Biochemist: What is the target, and where is the site?

Structural biologist: It is a KTSC domain-containing protein from Chlorobaculum, possibly just one domain of it. The site is mostly helical, with neighbouring strands and loops.

Biochemist: The binder is an antibody Fv, numbered sequentially along each chain.

The target sequence: MIPYKNIHRLSSILAYELGDESIRIEFVSGAVREYTYANVGRDHVEAMKKCATKGKGLGSYVMKNERHFIALREMRAAQKNT

The starting design: VH: DVQLQESGPSLVKPSQTLSLTCSVTGDSSTEAEWSWIRKFPGNRLEYMGFVNFAGDTEYNPSLKSRISITRDTSKNQYYLDLNSVTTEDTATYYCANNPFEYWGQGTLVTVSA VL: DIVLTQSPATLSVTPGNSVSLSCRASQSVGLFLHWYQQKSHESPRLLIKYAKILASGIPSRFSGSGSGTDFTLSINSVETEDFGMYFCQQLNSLPATFGGGTKLEIK

Folding the sequences together gives this model.
């Protein structure tokens, strides 16, 4: 993983890893989250990649959007159980 | 499965700090947020705030100067501190996960002189 | 704050009949609307998440519908165990808010 610069020193994010259609994020808590085109969509993944490489705004982006990401996963899980 | 249990004092004096613990057992690796909610006499529910898997917090603006939500991931515990309480803070306090599928049993806290 | 208005405040029903409970939001919450049941001396129990998705372990006689500002919880063939309080809750905008509840009671 690449260390996150954390320019504003307000983020809980330690590091990230960029894939072709994904980003993995390691948090100071030890948690690792993977965001893919499949689970959150291309626009969100690419926006997070931009924040990650800039070293700012990634934590805020994730926090603001996490409820929406959870909803997308829940809706997809419900469709599979039909 | 995830189980949550609140613990702490049942009686707190006005102007003191109300401190509660939420103990979590079971698999919580997919949980996004751990929240505190309270129910006042008269069945009114109020969302207080959360701490998430990354350690970020967000609080109800009505409480923001008095509330602190923290965590200890090594113990899988989540804490509520509510400062400068009054009798209006008497309520049943719950911890819950997002989207609130799992709730603790609740603990009644009375604020009285 | 987004205000959730539940109606009716009290709903009396004979077991075996079907009912619908209303929740209206003061502004759009999209699909970020959840339904809970709470019986006396119990914790809230999630029934419906994201307006329409049945929560794990909830009987299929419960269903949810709606989006935006108007939401409905339906209970087909009410059973005696269904009596209690029902709350809607939005998580679209901070702070999260709850409706005032509907009491479902035996007629």
């Amino acid at each position: 993983m690449i260390p996150y610069k954390n320019i504003h020193r307000l983020s809980s994010i330690l590091a990230y890893e960029l894939g072709d259609e994904s980003i993995r994020i390691e948090f100071v808590s030890g948690a690792v989250r993977e965001y893919t085109y499949a689970n959150v969509g291309r626009d969100h993944v690419e926006a997070m990649k931009k924040c990650a490489t800039k070293g700012k705004g990634l934590g805020s982006y994730v926090m603001k959007n996490e409820r929406h990401f959870i909803a997308l996963r829940e809706m997809r899980a419900a469709q599979k159980n039909t | 499965d995830v189980q949550l249990q609140e613990s702490g004092p049942s009686l707190v004096k006005p102007s003191q700090t109300l401190s509660l613990t939420c103990s979590v057992t079971g698999d919580s690796s997919t949980e996004a947020e751990w929240s505190w909610i309270r129910k006042f006499p008269g069945n009114r529910l109020e969302y207080m705030g959360f701490v998430n898997f990354a350690g970020d917090t967000e609080y109800n603006p009505s409480l923001k100067s008095r509330i602190s939500i923290t965590r200890d991931t090594s113990k899988n515990q989540y804490y509520l501190d509510l400062n400068s309480v009054t009798t209006e803070d008497t309520a049943t306090y719950y911890c819950a996960n997002n989207p609130f599928e799992y709730w603790g049993q609740g603990t009644l806290v009375t604020v009285s002189a | 704050d987004i205000v959730l208005t539940q109606s009716p405040a009290t709903l009396s029903v004979t077991p075996g009949n079907s009912v619908s409970l209303s929740c209206r939001a003061s502004q759009s919450v999209g699909l970020f609307l959840h339904w809970y049941q709470q019986k006396s001396h119990e914790s809230p129990r999630l029934l419906i998440k994201y307006a329409k998705i049945l929560a794990s372990g909830i009987p299929s006689r419960f269903s949810g519908s709606g989006s935006g500002t108007d939401f409905t919880l339906s209970i087909n063939s009410v059973e005696t165990e269904d009596f209690g309080m029902y709350f809607c809750q939005q998580l679209n905008s901070l702070p999260a808010t709850f409706g005032g509840g509907t009491k479902l009671e035996i007629k």

Structural biologist: All the structures and outcomes here come from computation, with nothing measured. The starting design has no reliable pose on the target.

Biochemist: What happens with heavy-chain alanine 54 to leucine, light-chain tyrosine 50 to valine and light-chain leucine 91 to isoleucine?

Structural biologist: That candidate is inferior to the start by the score. Neither docks convincingly, so contacts cannot say why.

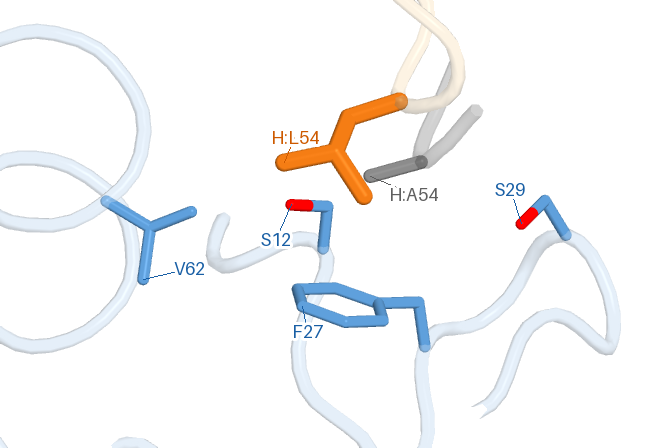
Heavy-chain alanine 54 to leucine near target Ser12, Phe27, Ser29 and Val62, with the old side chain gray, the new one orange and the target blue. These views use one predicted model apiece and draw its polar contacts as dashes; the text follows the consensus of the predictions, so the two can differ.

Biochemist: And heavy-chain phenylalanine 53 to valine with glycine 55 to methionine, both in CDR-H2?

Structural biologist: By the score, it is inferior to the start. The loop gives up an aromatic ring and a flexible glycine, but the pose remains too uncertain to interpret.

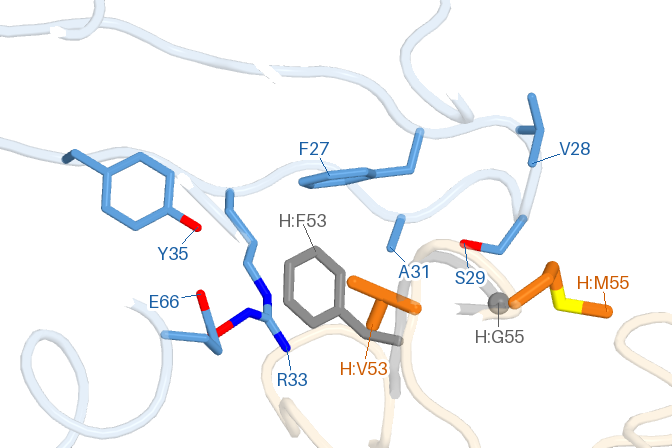
Heavy-chain phenylalanine 53 to valine and glycine 55 to methionine, with target residues including Phe27, Ala31 and Arg33.

Biochemist: What about heavy-chain threonine 30 to glutamate, phenylalanine 50 to proline and glycine 55 to lysine, plus light-chain lysine 49 to leucine?

Structural biologist: Also inferior, again without a dependable pose. The start remains the current lead.

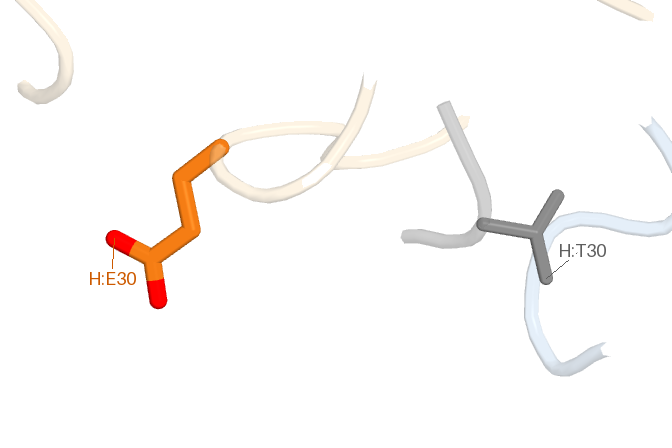
Heavy-chain threonine 30 to glutamate, with the old binder laid onto the new pose and no target residue close enough to draw.

Biochemist: Take heavy-chain serine 29 to tryptophan and glutamate 33 to aspartate, with light-chain phenylalanine 32 to leucine and leucine 91 to tyrosine.

Structural biologist: This candidate is superior by the score and becomes the current lead. A credible pose appears. Light-chain Leu32, in CDR-L1, nestles against target Arg67, His68 and Ala71. Light-chain Tyr91, in CDR-L3, rests on Arg67 and makes a backbone hydrogen bond with it. Neither new heavy-chain residue keeps a steady contact, so the light-chain pair may matter more, though nothing isolates it.

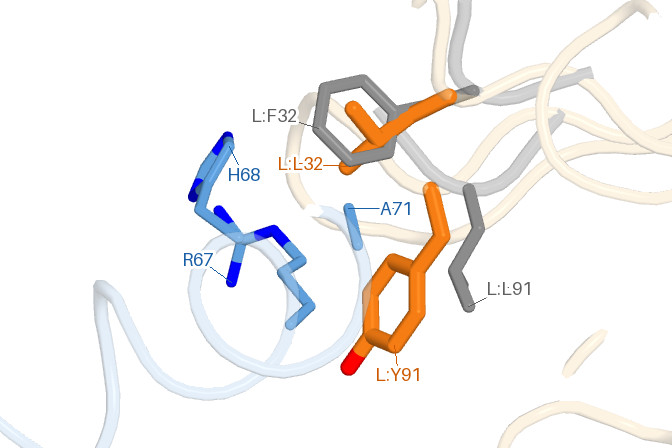
Light-chain phenylalanine 32 to leucine and leucine 91 to tyrosine, beside target Arg67, His68 and Ala71.

Biochemist: From there, heavy-chain phenylalanine 53 to tyrosine and glutamate 58 to leucine, with light-chain serine 93 to glycine?

Structural biologist: It is far inferior, and the pose becomes unreliable. In the current lead, heavy-chain Phe53 lies against target Phe27, Ala31 and Arg33, with a backbone hydrogen bond to Ser29. Heavy-chain Glu58 only grazes target Met63, as light-chain Ser93 does Arg67. Perhaps the ring's niche has no room for a hydroxyl, but any of the three could be responsible.

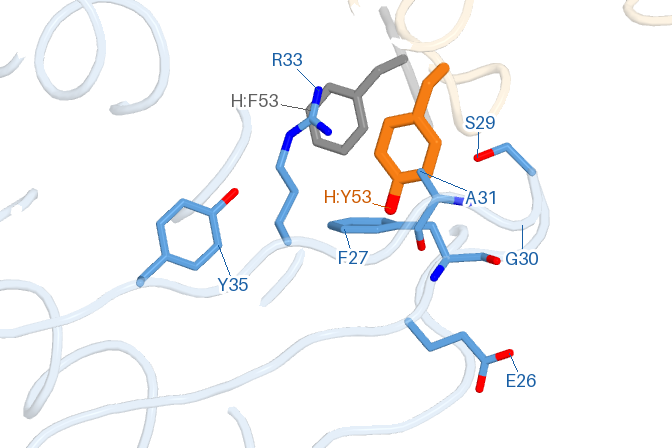
Heavy-chain phenylalanine 53 to tyrosine, laid onto the earlier design's pose near target Phe27, Ala31 and Arg33.

Biochemist: How about heavy-chain phenylalanine 53 to lysine and light-chain tyrosine 91 to glutamine?

Structural biologist: The score makes that far inferior too, with no trustworthy pose. Two rings that lay against the target are gone, and lysine would bring a positive charge near target Arg33, which is plausibly unfavorable.

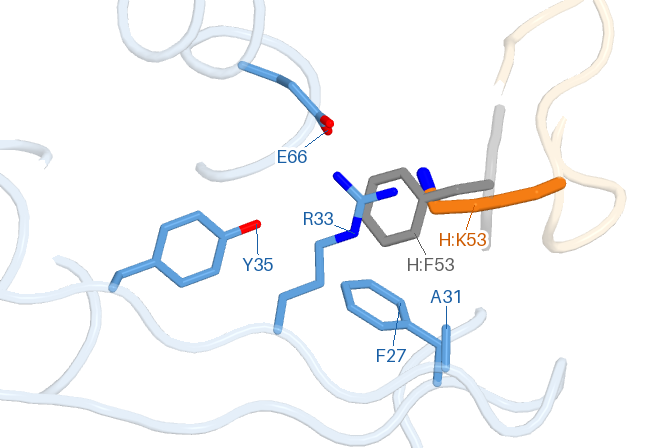
Heavy-chain phenylalanine 53 to lysine, with target Phe27, Ala31, Arg33, Tyr35 and Glu66.

Biochemist: And heavy-chain aspartate 33 back to glutamate, with glutamate 58 to aspartate?

Structural biologist: Superior by the score, so both are kept. The longer heavy-chain Glu33 just reaches target Glu66, while the shorter Asp58 no longer brushes Met63. Heavy-chain Thr30 gains a backbone hydrogen bond to target Arg33, and Phe53 loses contact with Ala31. These small shifts offer no clear explanation.

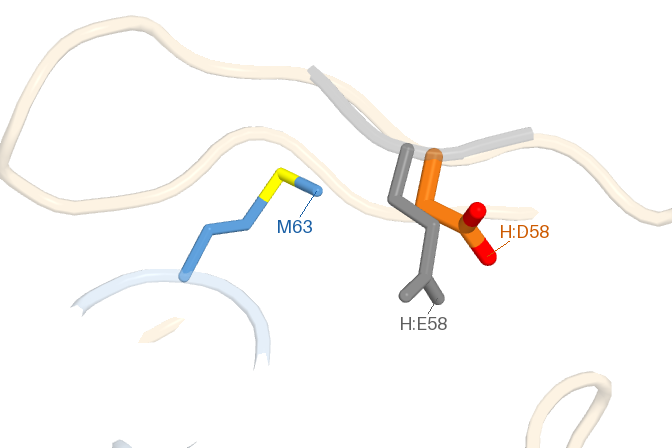
Heavy-chain glutamate 58 to aspartate, near target Met63.

Biochemist: What of heavy-chain asparagine 98 to threonine and glutamate 101 to glycine, with light-chain tyrosine 91 to threonine?

Structural biologist: It is about level by the score, so the current lead stays. Neither CDR-H3 position has a steady contact before or after. Light-chain Thr91 keeps the backbone bond to target Arg67 but loses the ring's packing, and light-chain Asn92 loses its own bond to that arginine. Meanwhile, heavy-chain Glu33 forms a salt bridge with Arg67 and heavy-chain Phe100 meets target Ile70. Gains and losses may cancel.

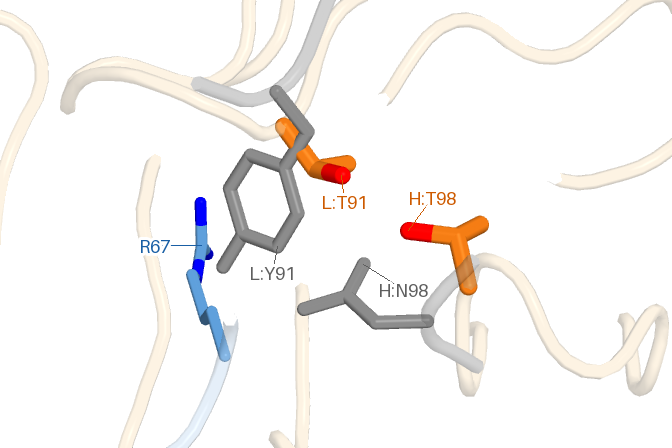
Light-chain tyrosine 91 to threonine and heavy-chain asparagine 98 to threonine, with target Arg67.

Biochemist: Consider heavy-chain phenylalanine 53 to proline and threonine 57 to glycine, with light-chain lysine 49 to proline.

Structural biologist: That is far inferior, and cannot be placed with confidence. It removes the ring lying on target Phe27, Arg33 and Glu66, a faint touch from heavy-chain Thr57 to Met63, and the salt bridge from light-chain framework Lys49 to target Glu74. The prolines could also distort the backbone.

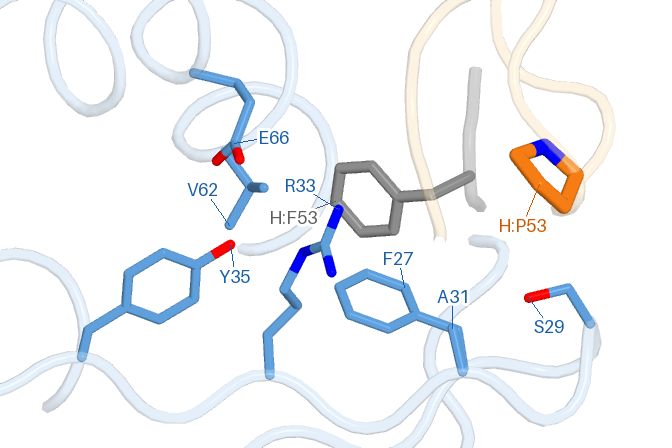
Heavy-chain phenylalanine 53 to proline, laid onto the earlier design's pose near target Phe27, Arg33 and Glu66.

Biochemist: And heavy-chain proline 99 to leucine with light-chain tyrosine 91 to threonine?

Structural biologist: By the score it is inferior, although heavy-chain Leu99 makes a new contact with target Ile70. Light-chain Thr91 again keeps only the backbone bond to Arg67, and Asn92 loses its bond. This time no salt bridge appears to compensate, which may explain the difference.

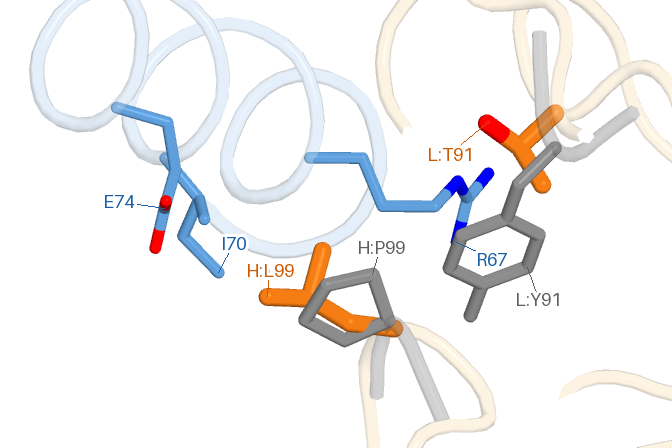
Light-chain tyrosine 91 to threonine and heavy-chain proline 99 to leucine, with target Arg67, Ile70 and Glu74.

Biochemist: What about heavy-chain threonine 30 to methionine, with light-chain tyrosine 50 to glycine and asparagine 92 to aspartate?

Structural biologist: A far inferior candidate, with no settled pose. Light-chain Tyr50, in CDR-L2, covers target Ala71, Glu74 and Met75, and glycine has no side chain to fill that space. This seems the likeliest cause, though the other two positions had backbone bonds, heavy-chain Thr30 to target Arg33 and light-chain Asn92 to Arg67.

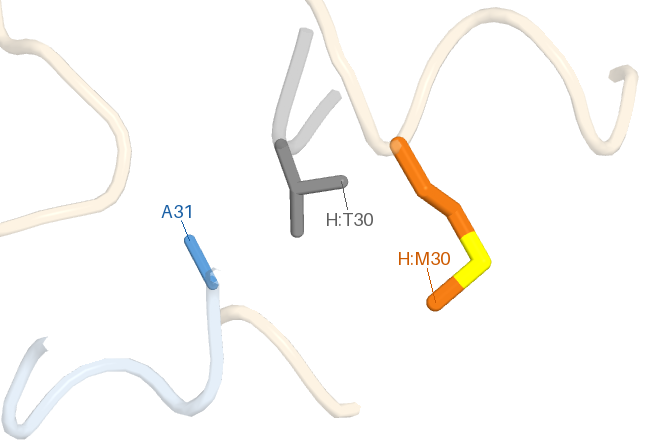
Heavy-chain threonine 30 to methionine, laid onto the earlier design's pose near target Ala31.

Biochemist: Then heavy-chain glutamate 33 to lysine, with light-chain leucine 31 to valine and asparagine 92 to serine?

Structural biologist: It comes out inferior, and its placement is uncertain. Heavy-chain Glu33 only skims target Glu66, but lysine there might repel nearby Arg67. The shorter valine may fall short of target Met75, which light-chain Leu31 touches, and the backbone bond from light-chain Asn92 to Arg67 is also in doubt.

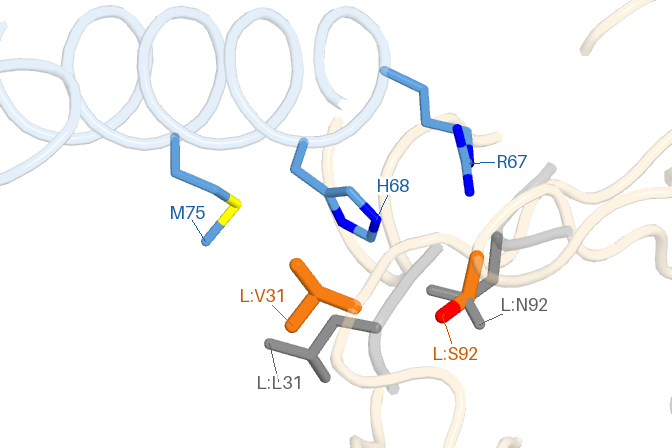
Light-chain asparagine 92 to serine and leucine 31 to valine, with target Arg67, His68 and Met75.

Biochemist: How do heavy-chain phenylalanine 53 to methionine and aspartate 56 to isoleucine fare?

Structural biologist: The pair is inferior by the score. Heavy-chain Met53 sits against target Phe27, Ala31 and Arg33, but the Glu66 contact and the backbone bond to Ser29 disappear. Heavy-chain Ile56 touches target Ser12 and Met63, yet cannot make the aspartate's hydrogen bond to Ser12. Nonpolar bulk alone seems a poor replacement for those bonds.

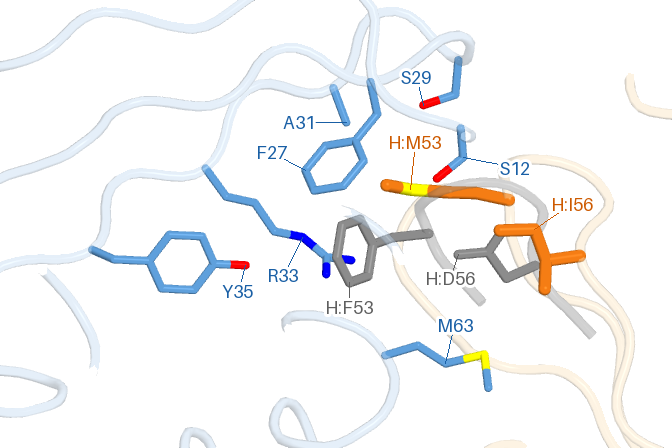
Heavy-chain phenylalanine 53 to methionine and aspartate 56 to isoleucine, with target residues including Ser12, Phe27, Arg33 and Met63.

Biochemist: And light-chain leucine 54 to arginine, tyrosine 91 to threonine and proline 95 to asparagine?

Structural biologist: This one is superior and takes over as the current lead. Light-chain positions 54 and 95 have no steady contact either way. Thr91 keeps its backbone bond to target Arg67, while light-chain Asn92 loses its bond and Leu94 its packing there. Arg67 instead gains a salt bridge from heavy-chain Glu33 and a hydrogen bond from heavy-chain framework Tyr47, and heavy-chain Phe53 regains target Ala31. The arginine's new polar partners may be the benefit, but threonine cannot take sole credit, given its level and inferior candidates earlier.

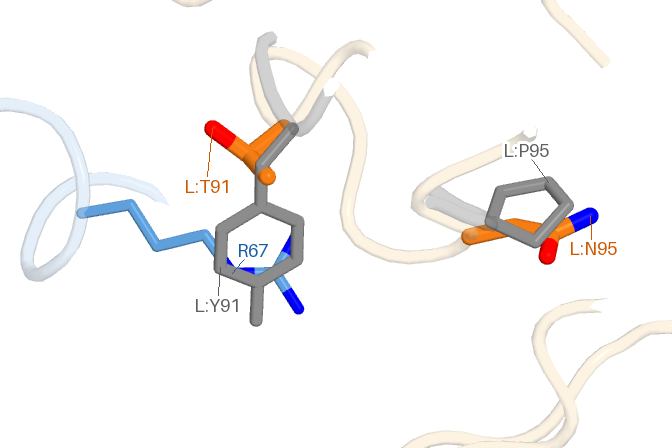
Light-chain tyrosine 91 to threonine and proline 95 to asparagine, with target Arg67.

Biochemist: What about heavy-chain phenylalanine 53 to leucine with light-chain isoleucine 53 to methionine?

Structural biologist: The score rates it inferior. Heavy-chain Leu53 merely grazes target Ser29 and Arg33, where the ring fitted against Phe27, Ala31, Arg33 and Glu66 and the backbone bonded to Ser29. Light-chain Met53 only skims target Glu74, Met75 and Ala78, whereas isoleucine sat firmly on the latter two. Shape appears to matter as well as hydrophobicity.

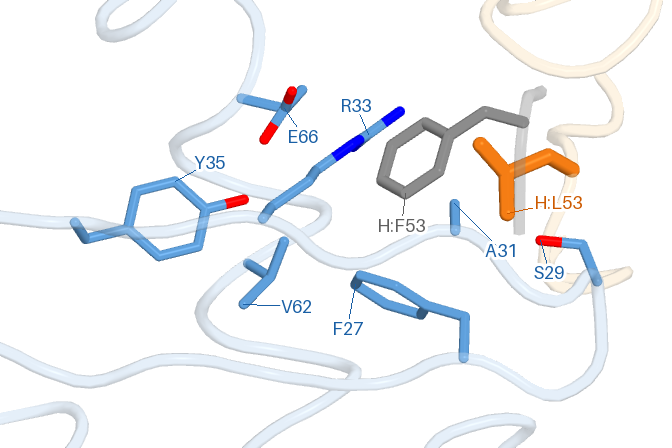
Heavy-chain phenylalanine 53 to leucine, with target residues including Phe27, Ser29, Arg33 and Glu66.

Biochemist: And heavy-chain threonine 30 to serine, with light-chain glycine 30 to glutamate and alanine 55 to methionine?

Structural biologist: Superior by the score, and all three carry forward. None of these positions had a steady contact, and the only addition is a slight touch from light-chain Glu30 to target His68. The contacts leave the gain largely unexplained.

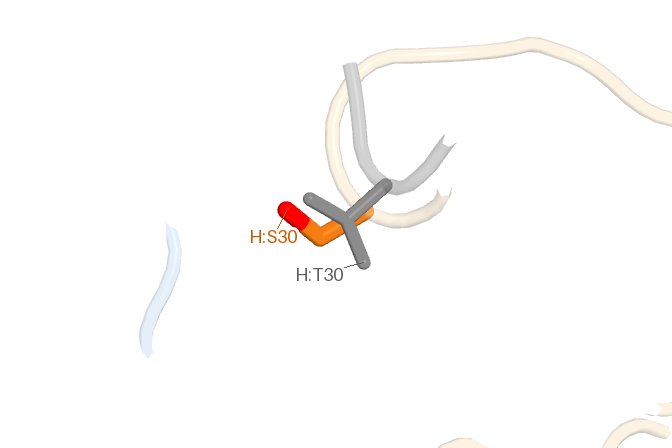
Heavy-chain threonine 30 to serine, with no target residue close enough to draw.

Biochemist: What about heavy-chain phenylalanine 50 to tyrosine and alanine 54 to serine, with light-chain serine 93 to glycine?

Structural biologist: It is far inferior, even though the contacts persist: heavy-chain position 50 on target Met63, heavy-chain 54 on Phe27, and the backbone bond from light-chain 93 to Arg67. Hydroxyls against nonpolar partners or a floppier CDR-L3 might be costly, but that is conjecture.

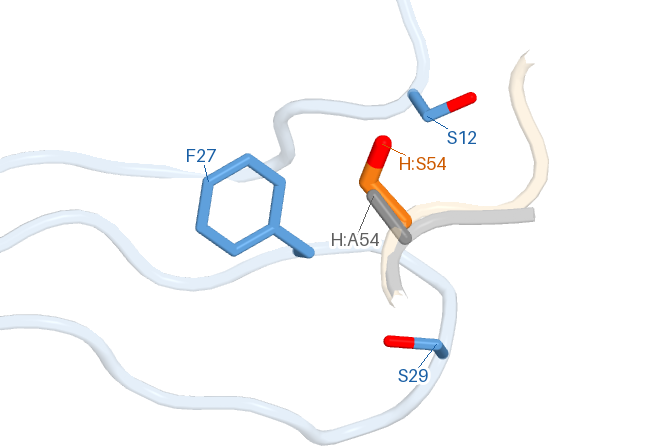
Heavy-chain alanine 54 to serine, near target Ser12, Phe27 and Ser29.

Biochemist: Which design is best overall?

Structural biologist: The current lead, which is far superior to the start by the score, with a moderately confident predicted interface. It carries new heavy-chain Trp29, Ser30 and Asp58, and light-chain Glu30, Leu32, Arg54, Met55, Thr91 and Asn95.

Its sequence: VH: DVQLQESGPSLVKPSQTLSLTCSVTGDSWSEAEWSWIRKFPGNRLEYMGFVNFAGDTDYNPSLKSRISITRDTSKNQYYLDLNSVTTEDTATYYCANNPFEYWGQGTLVTVSA VL: DIVLTQSPATLSVTPGNSVSLSCRASQSVELLLHWYQQKSHESPRLLIKYAKIRMSGIPSRFSGSGSGTDFTLSINSVETEDFGMYFCQQTNSLNATFGGGTKLEIK

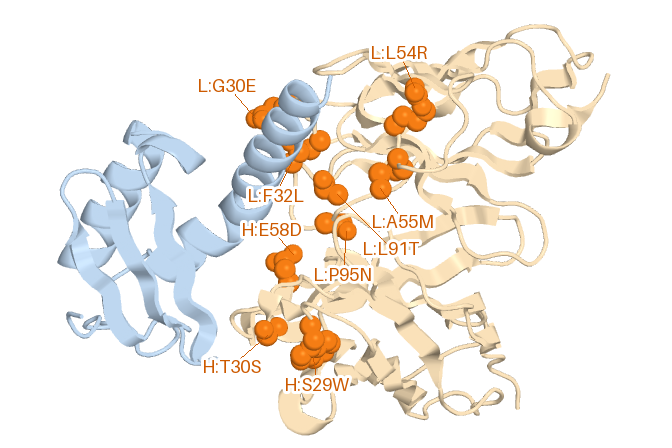
The final complex, with the target pale blue, the binder pale orange and side chains that differ from the start as orange spheres.

Biochemist: So what does this target want from a binder?

Structural biologist: The predictions favor surrounding target Arg67 with polar partners: an acid at heavy-chain 33, the hydroxyl of heavy-chain Tyr47, and backbone bonds at light-chain 91, 93 and 94. Along the target's helical surface from Arg67 to Ala78, they favor packing by light-chain Leu31, Leu32, Tyr50 and Ile53, with Lys49 pairing with Glu74 and Asn92 bonding to His68.

In CDR-H2, they favor heavy-chain Phe53 against target Phe27 and Arg33, nonpolar Phe50 and Ala54 against Met63 and Phe27 respectively, and Asp56 bonding to Ser12. Every candidate replacing heavy-chain Phe53 is inferior, though each has other substitutions too. With the same caveat, the predictions argue against shrinking light-chain Tyr50, removing light-chain Lys49, putting glycine at light-chain 93, reversing the charge at heavy-chain 33, or adding hydroxyls at heavy-chain 50 and 54.